Engineer: The target is a RidA family protein from Chloroflexota: MNPPRHALFVGLVFNEQDEPAEVVYIGAVPHYVILDDGFRRHVEAETVDRQVLELLRQQILANRELVTQGMLSMLGKDDLFTKAMIDASVQNIDRHVDVLFEQGLPEDTRTWLGMLGFKVVVNVHGEVVRLDAPGQEDWGGE

The starting binder is an antibody Fv: VH: EVQLVESGGNLVQPGGSLRLSCEVSGFTLSKSILSWVRQAPGQGLEWLSIIYPNGYTSYAESVKDRFTISRPDSKNTLYLQMNSLRAEDTGTYFCARISFRYLFGMDVWGQGTTVTVSS VL: DIQMTQSPSSLSASVGDRVTITCQASQDIGYSLNWYQQKPGKAPKLLIYGVSKLFTGVSSKFSGSGSGTHFTLTISSLQPEDIATYYCQQYSPRSSSFGGGTKVEIK

In silico complex, binder last:
């Protein structure tokens, strides 16, 4: 009895030309469809999503209090993504990640991330080449 | 330095229209959360509208369908288009930056521009 | 829409007094509350965010507390430069509302 897998960042993934990636299922496995000069390249969503989660983990460890407060105010304490990101422990975040893929992100969560400017840019090989984070302009003007 | 400067406040007749501008400097407008807030003479603050980096907008019920917030991509200017103006729209209009870092606090404010709706 | 009720609407206190302003939300807003200070003729300034966190450059004589529906702003020792109107604000991604304000004066 295998639970279905979910693409975590539906509507938030784009190619390098700023074109959105659709999600399609090949069997029970979700894929991002990356446009490559008109060609539709399918990349398993988990491959992209794990790269994003690792980048987010690094940012959370660097800015734990800010991320925790911002996510609680935006998403609420019962949100699964919020719980996964609040715990800065690598061991604990790995356990939450499996639950994320089984349950997926709620549409409201993805909507709020997008509203705040969250955006994943991938190349034609499914490599994350840029991650735009929520509230990035507020983080001290870099 | 981070700065917001409102302009376009004027005397208008009821039923008229007016467009307010908010010029920003020291930060990237298209990556920011911006809001309009007004204050009637001698009264408190009233939130009016918000725009997010992805272009999502929302409005207070009191101005919904009459006011439109916008920010053209090629400019560092936020606008508030106000149509079907009424006497109760009289007040000082502020633009403010909303900060995710400060938990949606309005961390930067302009000095305001005054709108008077009177016959 | 969430209604924010501040009390008192105005107060007058002596220099050095401890001042407390309250804010009530019409429904549970958790910790989604900010405080602003507005001096006469000026734009508001962020004072406290997330109920209790001081905005940059704000004196530690200001403090905030509360959760859910009941919140307070405290000025530990009132000084002439604190003459202002204070506003609470609830926030959510799609809307916001301010309390009616509390005007603070020196006797």
């Amino acid at each position: 009895m295998n639970p279905p897998r979910h693409a975590l960042f539906v509507g938030l993934v784009f190619n390098e030309q700023d074109e959105p990636a659709e999600v399609v299922y090949i069997g029970a496995v979700p894929h991002y469809v990356i446009l490559d000069d008109g060609f539709r390249r399918h990349v398993e969503a988990e491959t992209v999503d794990r790269q994003v989660l690792e980048l987010l983990r690094q940012q959370i460890l660097a800015n734990r209090e800010l991320v925790t407060q911002g996510m609680l105010s935006m998403l609420g304490k019962d949100d699964l993504f919020t719980k996964a990101m609040i715990d800065a422990s690598v061991q604990n975040i790995d356990r939450h990640v499996d639950v994320l893929f089984e349950q997926g992100l709620p549409e409201d969560t993805r909507t709020w991330l997008g509203m705040l400017g969250f955006k994943v840019v991938v190349n034609v090989h499914g490599e994350v080449v840029r991650l735009d984070a929520p509230g990035q302009e507020d983080w001290g003007g870099e | 330095e981070v700065q917001l400067v409102e302009s376009g406040g004027n005397l208008v007749q009821p039923g008229g229209s007016l467009r307010l501008s908010c010029e920003v400097s020291g930060f990237t407008l298209s990556k920011s959360i911006l809001s309009w807030v007004r204050q009637a003479p001698g009264q408190g603050l009233e939130w009016l509208s918000i725009i997010y980096p992805n272009g999502y907008t929302s409005y207070a019920e009191s101005v919904k369908d009459r006011f439109t917030i916008s920010r053209p991509d090629s400019k560092n200017t936020l606008y508030l288009q106000m149509n079907s103006l009424r006497a109760e729209d009289t007040g000082t209009y502020f633009c403010a930056r909303i900060s995710f870092r400060y938990l949606f606090g309005m961390d930067v404010w302009g000095q305001g521009t005054t709108v008077t709706v009177s016959s | 829409d969430i209604q924010m009720t501040q009390s008192p609407s105005s107060l007058s206190a002596s220099v050095g007094d401890r001042v407390t302003i309250t804010c009530q939300a019409s429904q549970d807003i958790g910790y989604s509350l900010n405080w602003y200070q507005q001096k006469p003729g000026k734009a508001p300034k962020l004072l406290i965010y997330g109920v209790s966190k001081l905005f940059t450059g704000v004196s530690s004589k200001f403090s905030g507390s509360g959760s859910g529906t009941h919140f307070t702003l405290t000025i530990s020792s009132l000084q002439p430069e604190d003459i202002a109107t204070y506003y609470c604000q609830q926030y959510s991604p799609r809307s916001s509302s301010f309390g009616g304000g509390t005007k603070v004066e020196i006797k």

Where do they meet?

Analyst: All structures and outcomes here are predictions, with no binding measurements behind them. H: and L: mark the heavy and light chains, each numbered sequentially, and target residues have no prefix. CDR-H2 and CDR-L3 cover a largely hydrophobic patch formed by W112, G114, M115 and L116. CDR-H3 also meets L116 and extends to Q69 and D138.

Engineer: What happens with H:N54S and H:L103I?

Analyst: The predicted effect is negative, so the starting design remains the current lead. In CDR-H2, H:N54 lies against G114 and M115. Serine adds hydrogen bonds to the M115 backbone but loses G114. In CDR-H3, isoleucine meets Q69 as leucine does, and H:R101 gains a salt bridge with E142. These contacts do not readily explain the decline.

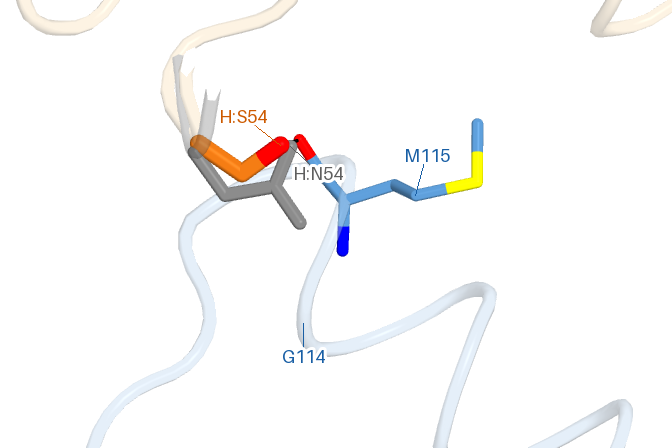
H:N54S beside G114 and M115, with the old side chain gray, the new one orange and target residues blue. These views use one predicted model apiece and draw its polar contacts as dashes; some don't hold up in repeat predictions, and the text doesn't count them.

Engineer: How about H:K31R, H:Y56V and L:P93R?

Analyst: Their predicted effect is positive, and all three enter the current lead. H:K31 in CDR-H1 only grazes E137, whereas arginine forms a salt bridge with D132 and a hydrogen bond to Q136. Its broad, charged tip suits such partners and may contribute, though no swap is isolated. H:V56 keeps the M115 contact and L:R93 keeps W112, while L:S32 gains a hydrogen bond to S73.

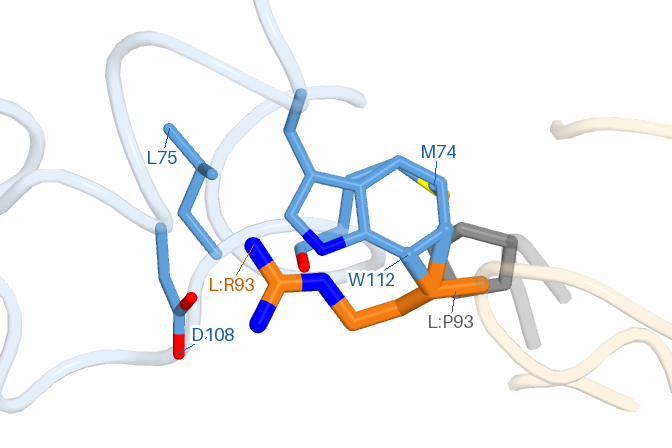
L:P93R with target residues M74, L75, D108 and W112.

Engineer: And H:N54L, H:L103T and L:R94Y?

Analyst: This candidate has a strongly negative predicted effect and is dropped. In the current lead, H:N54 touches G114 and M115, H:L103 touches Q69, and L:R94 touches W112 and M115. The candidate cannot be placed reliably on the target, so no new contacts tell us which swap matters.

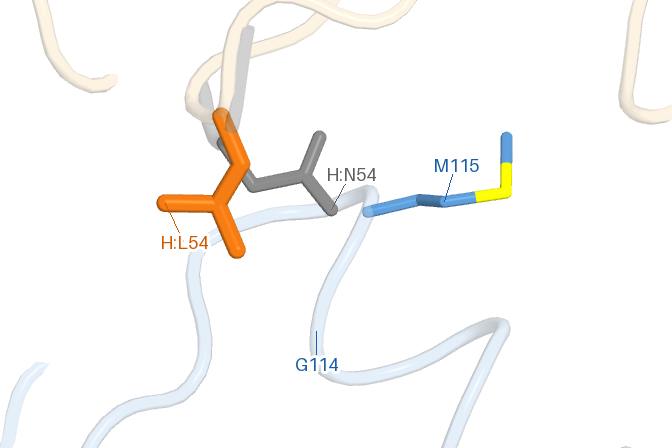
H:N54L with target residues G114 and M115.

Engineer: What does H:N54R with L:R93L do?

Analyst: The predicted effect is strongly negative, leaving the current lead in place. A long, charged side chain replaces the compact amide beside G114 and M115, and leucine replaces the arginine against W112. Crowding near G114 is possible, but the binding arrangement is too uncertain to tell.

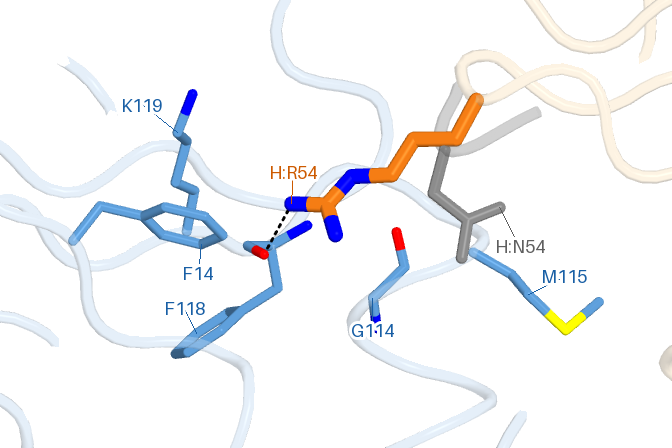
H:N54R with target residues F14, G114, M115, F118 and K119.

Engineer: What about H:N54V, L:R93L and L:R94I?

Analyst: Again the predicted effect is strongly negative, and nothing carries forward. Valine is near asparagine in size but lacks its polar groups, and CDR-L3 loses both arginines at the W112 and M115 patch. No dependable pose emerges. A hydrophobic patch, it seems, need not reward more hydrophobic partners.

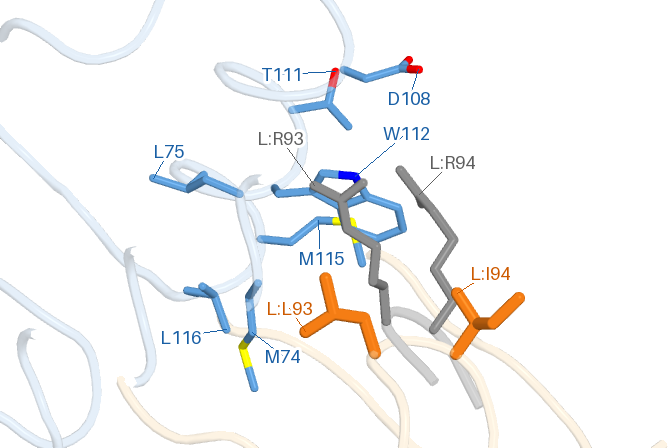
L:R93L and L:R94I with target residues including D108, W112, M115 and L116.

Engineer: How does H:T28H with H:N54L fare?

Analyst: Its predicted effect is sharply negative, so the current lead stays. H:T28 in CDR-H1 hydrogen bonds to E137, but neither new residue can be located with confidence. Every candidate replacing H:N54 falls behind, which suggests that asparagine fits G114 and M115 especially well, although other swaps always accompany it.

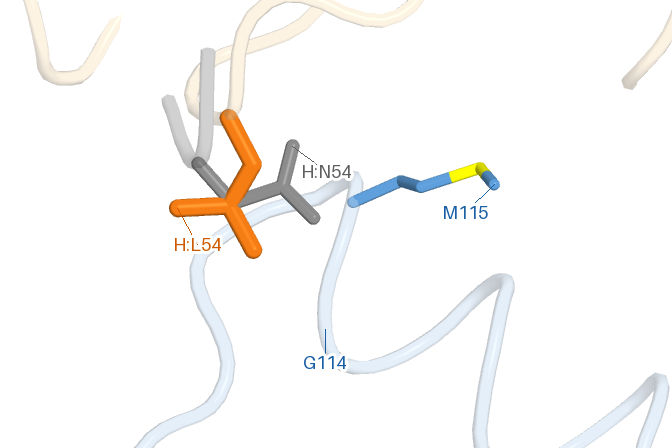
H:N54L shown alongside the target's G114 and M115.

Engineer: What comes of H:Y52L with L:Y91F?

Analyst: A large negative predicted effect, and neither is kept. H:Y52 in CDR-H2 rests on M115 and L116, and L:Y91 in CDR-L3 rests on M74. The swaps remove an aromatic ring and a hydroxyl, respectively. Leucine may cover the patch less well than a flat ring, but there is no trustworthy complex to inspect.

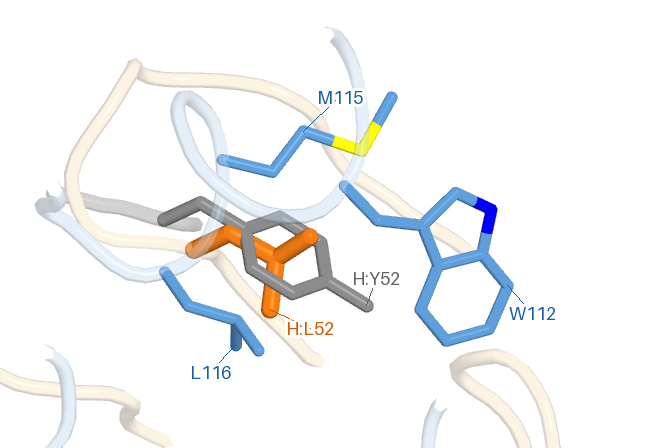
H:Y52L with target residues W112, M115 and L116.

Engineer: And H:L103M with L:R94D?

Analyst: The predicted effect is about neutral, and the current lead is unchanged. Methionine retains Q69 and also reaches S73, while aspartate gives up the arginine's contacts with W112 and M115. Elsewhere, L:R93 picks up M115 and H:F100 picks up L116, but L:S32 loses its bond to S73. Gains and losses may cancel, and L:R94 appears replaceable.

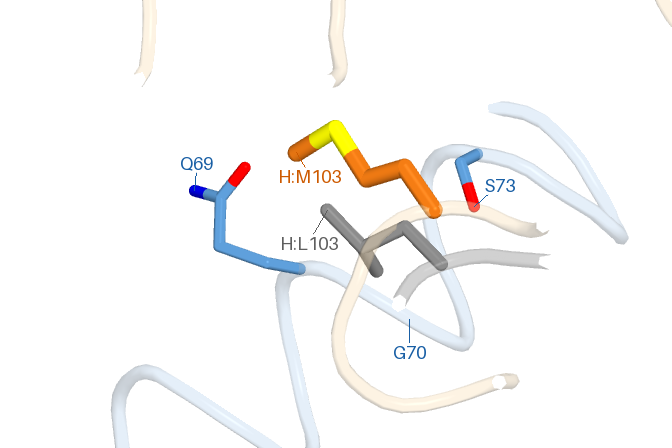
H:L103M with target residues Q69, G70 and S73.

Engineer: What if H:Y52L comes with H:L103D?

Analyst: That pair is strongly negative in predicted effect and is set aside. It removes the ring over M115 and L116 and puts a charge where leucine meets Q69. Its placement is unreliable, but H:Y52L now fares badly with different partners, which points toward the lost tyrosine.

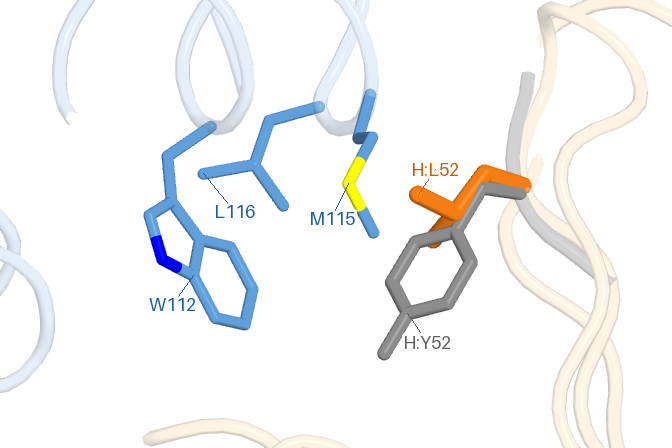
H:Y52L laid onto the earlier design's pose, with target residues W112, M115 and L116.

Engineer: How about H:T28S, H:F104L and L:R93N?

Analyst: Together they have a negative predicted effect, so the current lead holds. Serine loses threonine's hydrogen bonds to E137, and asparagine fails to maintain arginine's contact with W112. In CDR-H3, H:F104 spans M74 and L116, whereas leucine meets S73 and M74. Any of these losses could contribute.

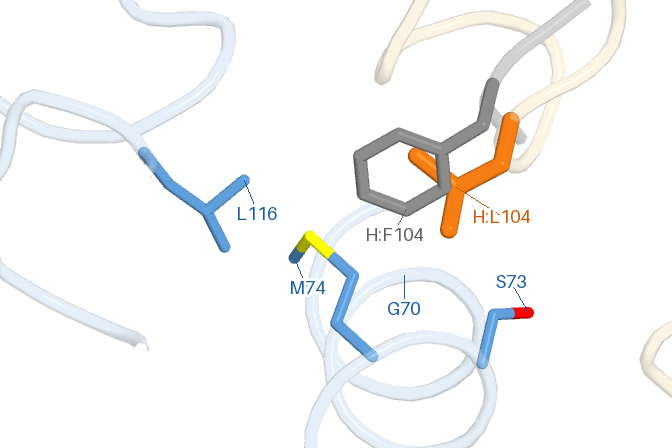
H:F104L with target residues G70, S73, M74 and L116.

Engineer: What do H:F100V and L:Y91K do?

Analyst: The predicted effect is positive, making this candidate the current lead. H:F100 in CDR-H3 sits against G70 and P134, while valine sits against G135 and bonds through its backbone to D138. Lysine gives up tyrosine's M74 contact without finding a stable partner. The pose shifts, bringing H:F104 to W112 and the H:R101 backbone to D138, though H:R31 loses its salt bridge with D132. The smaller valine may let the loop settle differently, but the swaps cannot be credited separately.

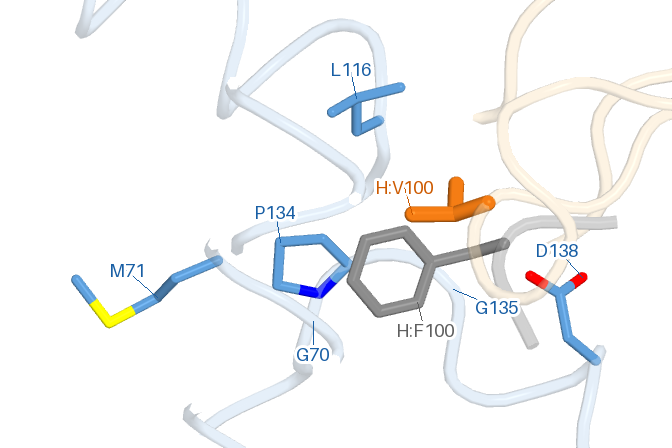
H:F100V with target residues including G70, P134, G135 and D138.

Engineer: And H:R101Y with H:F104I?

Analyst: Here the predicted effect is negative, and both are discarded. H:R101 lies along D138 and W139 and forms a salt bridge with E142. Tyrosine reaches E65, L66 and Q69 but cannot supply that charge. Isoleucine keeps phenylalanine's W112 contact but loses L116, as does H:Y52. The lost charge pairing and L116 coverage may outweigh the new contacts.

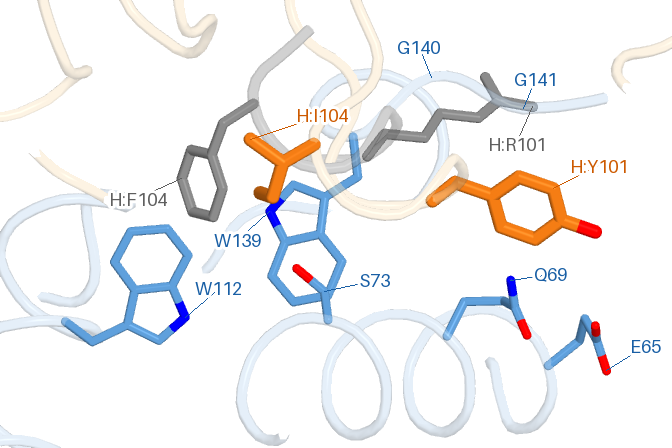
H:R101Y and H:F104I with target residues including E65, Q69, W112 and W139.

Engineer: What about H:P53V with L:R94Y?

Analyst: The predicted effect comes out positive, and both join the current lead. In CDR-H2, valine preserves proline's contacts with L116 and G117 and adds a backbone hydrogen bond with M115. Unlike proline, it has a backbone NH to donate, which may help. Tyrosine meets M115 as arginine does, and L:R93 now reaches M115 too. The gain belongs to the pair, and comes despite H:S99 losing its bond to D138.

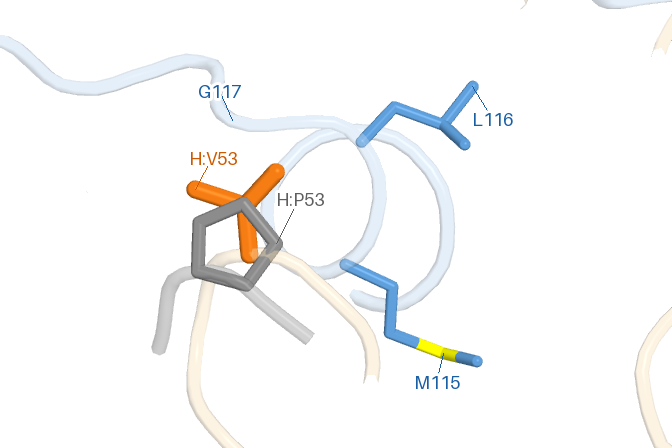
H:P53V with target residues M115, L116 and G117.

Engineer: How do L:R93Y and L:Y94S compare?

Analyst: Their predicted effect is negative, so the current lead stands. Tyrosine still covers W112 and M115 but loses L:R93's salt bridge with D108. Serine loses L:Y94's contact with M115, and the salt bridge between L:K53 and D78 also disappears. Lost charge pairing is a plausible cause, as is reduced packing.

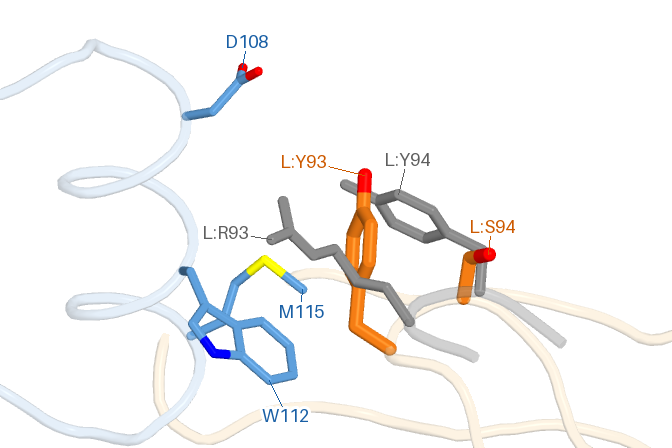
L:R93Y and L:Y94S with target residues D108, W112 and M115.

Engineer: And H:F27L with H:Y52I?

Analyst: The predicted effect is strongly negative, and neither is retained. H:F27 in CDR-H1 leans on E137, and H:Y52 spans W112, M115 and L116. With both rings replaced, no convincing pose appears. This fits a need for the H:Y52 ring, though H:F27L may contribute.

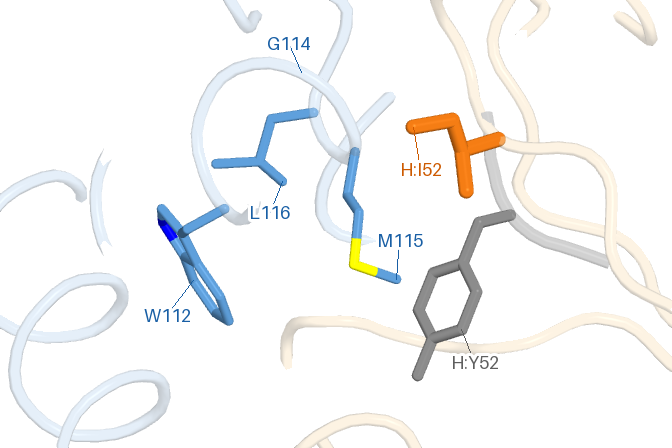
H:Y52I with target residues W112, G114, M115 and L116.

Engineer: Which design is best overall?

Analyst: The one carrying H:K31R, H:P53V, H:Y56V, H:F100V, L:Y91K, L:P93R and L:R94Y. Their predicted effect relative to the start is strongly positive, with moderate confidence in the interface.

Its sequence is: VH: EVQLVESGGNLVQPGGSLRLSCEVSGFTLSRSILSWVRQAPGQGLEWLSIIYVNGVTSYAESVKDRFTISRPDSKNTLYLQMNSLRAEDTGTYFCARISVRYLFGMDVWGQGTTVTVSS VL: DIQMTQSPSSLSASVGDRVTITCQASQDIGYSLNWYQQKPGKAPKLLIYGVSKLFTGVSSKFSGSGSGTHFTLTISSLQPEDIATYYCQQKSRYSSSFGGGTKVEIK

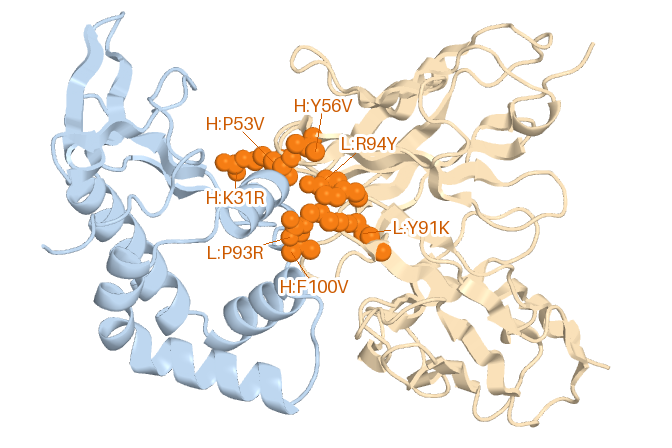
The whole final complex, with the target pale blue, the binder pale orange and side chains that differ from the start as orange spheres.

Engineer: What does this target want from a binder?

Analyst: The predictions favor aromatic rings at H:Y52 and H:F104 over W112 and L116, with compact, polar H:N54 beside G114 and M115. H:V53 offers a backbone bond to M115, which H:V56 and L:Y94 also flank. In CDR-H3, small H:V100 and basic H:R101 bond through their backbones to S73 and D138.

Around that core, they favor positive charges facing acidic residues: H:R31 with D132, despite nearby R130, L:R93 with D108, and L:K53 with D78. H:F27 and H:T28 hold E137.

They disfavor aliphatic replacements for H:Y52 or H:F104, replacing H:N54, and removing the charge at L:R93 or H:R101. Because every candidate combines swaps, each of these preferences remains an inference.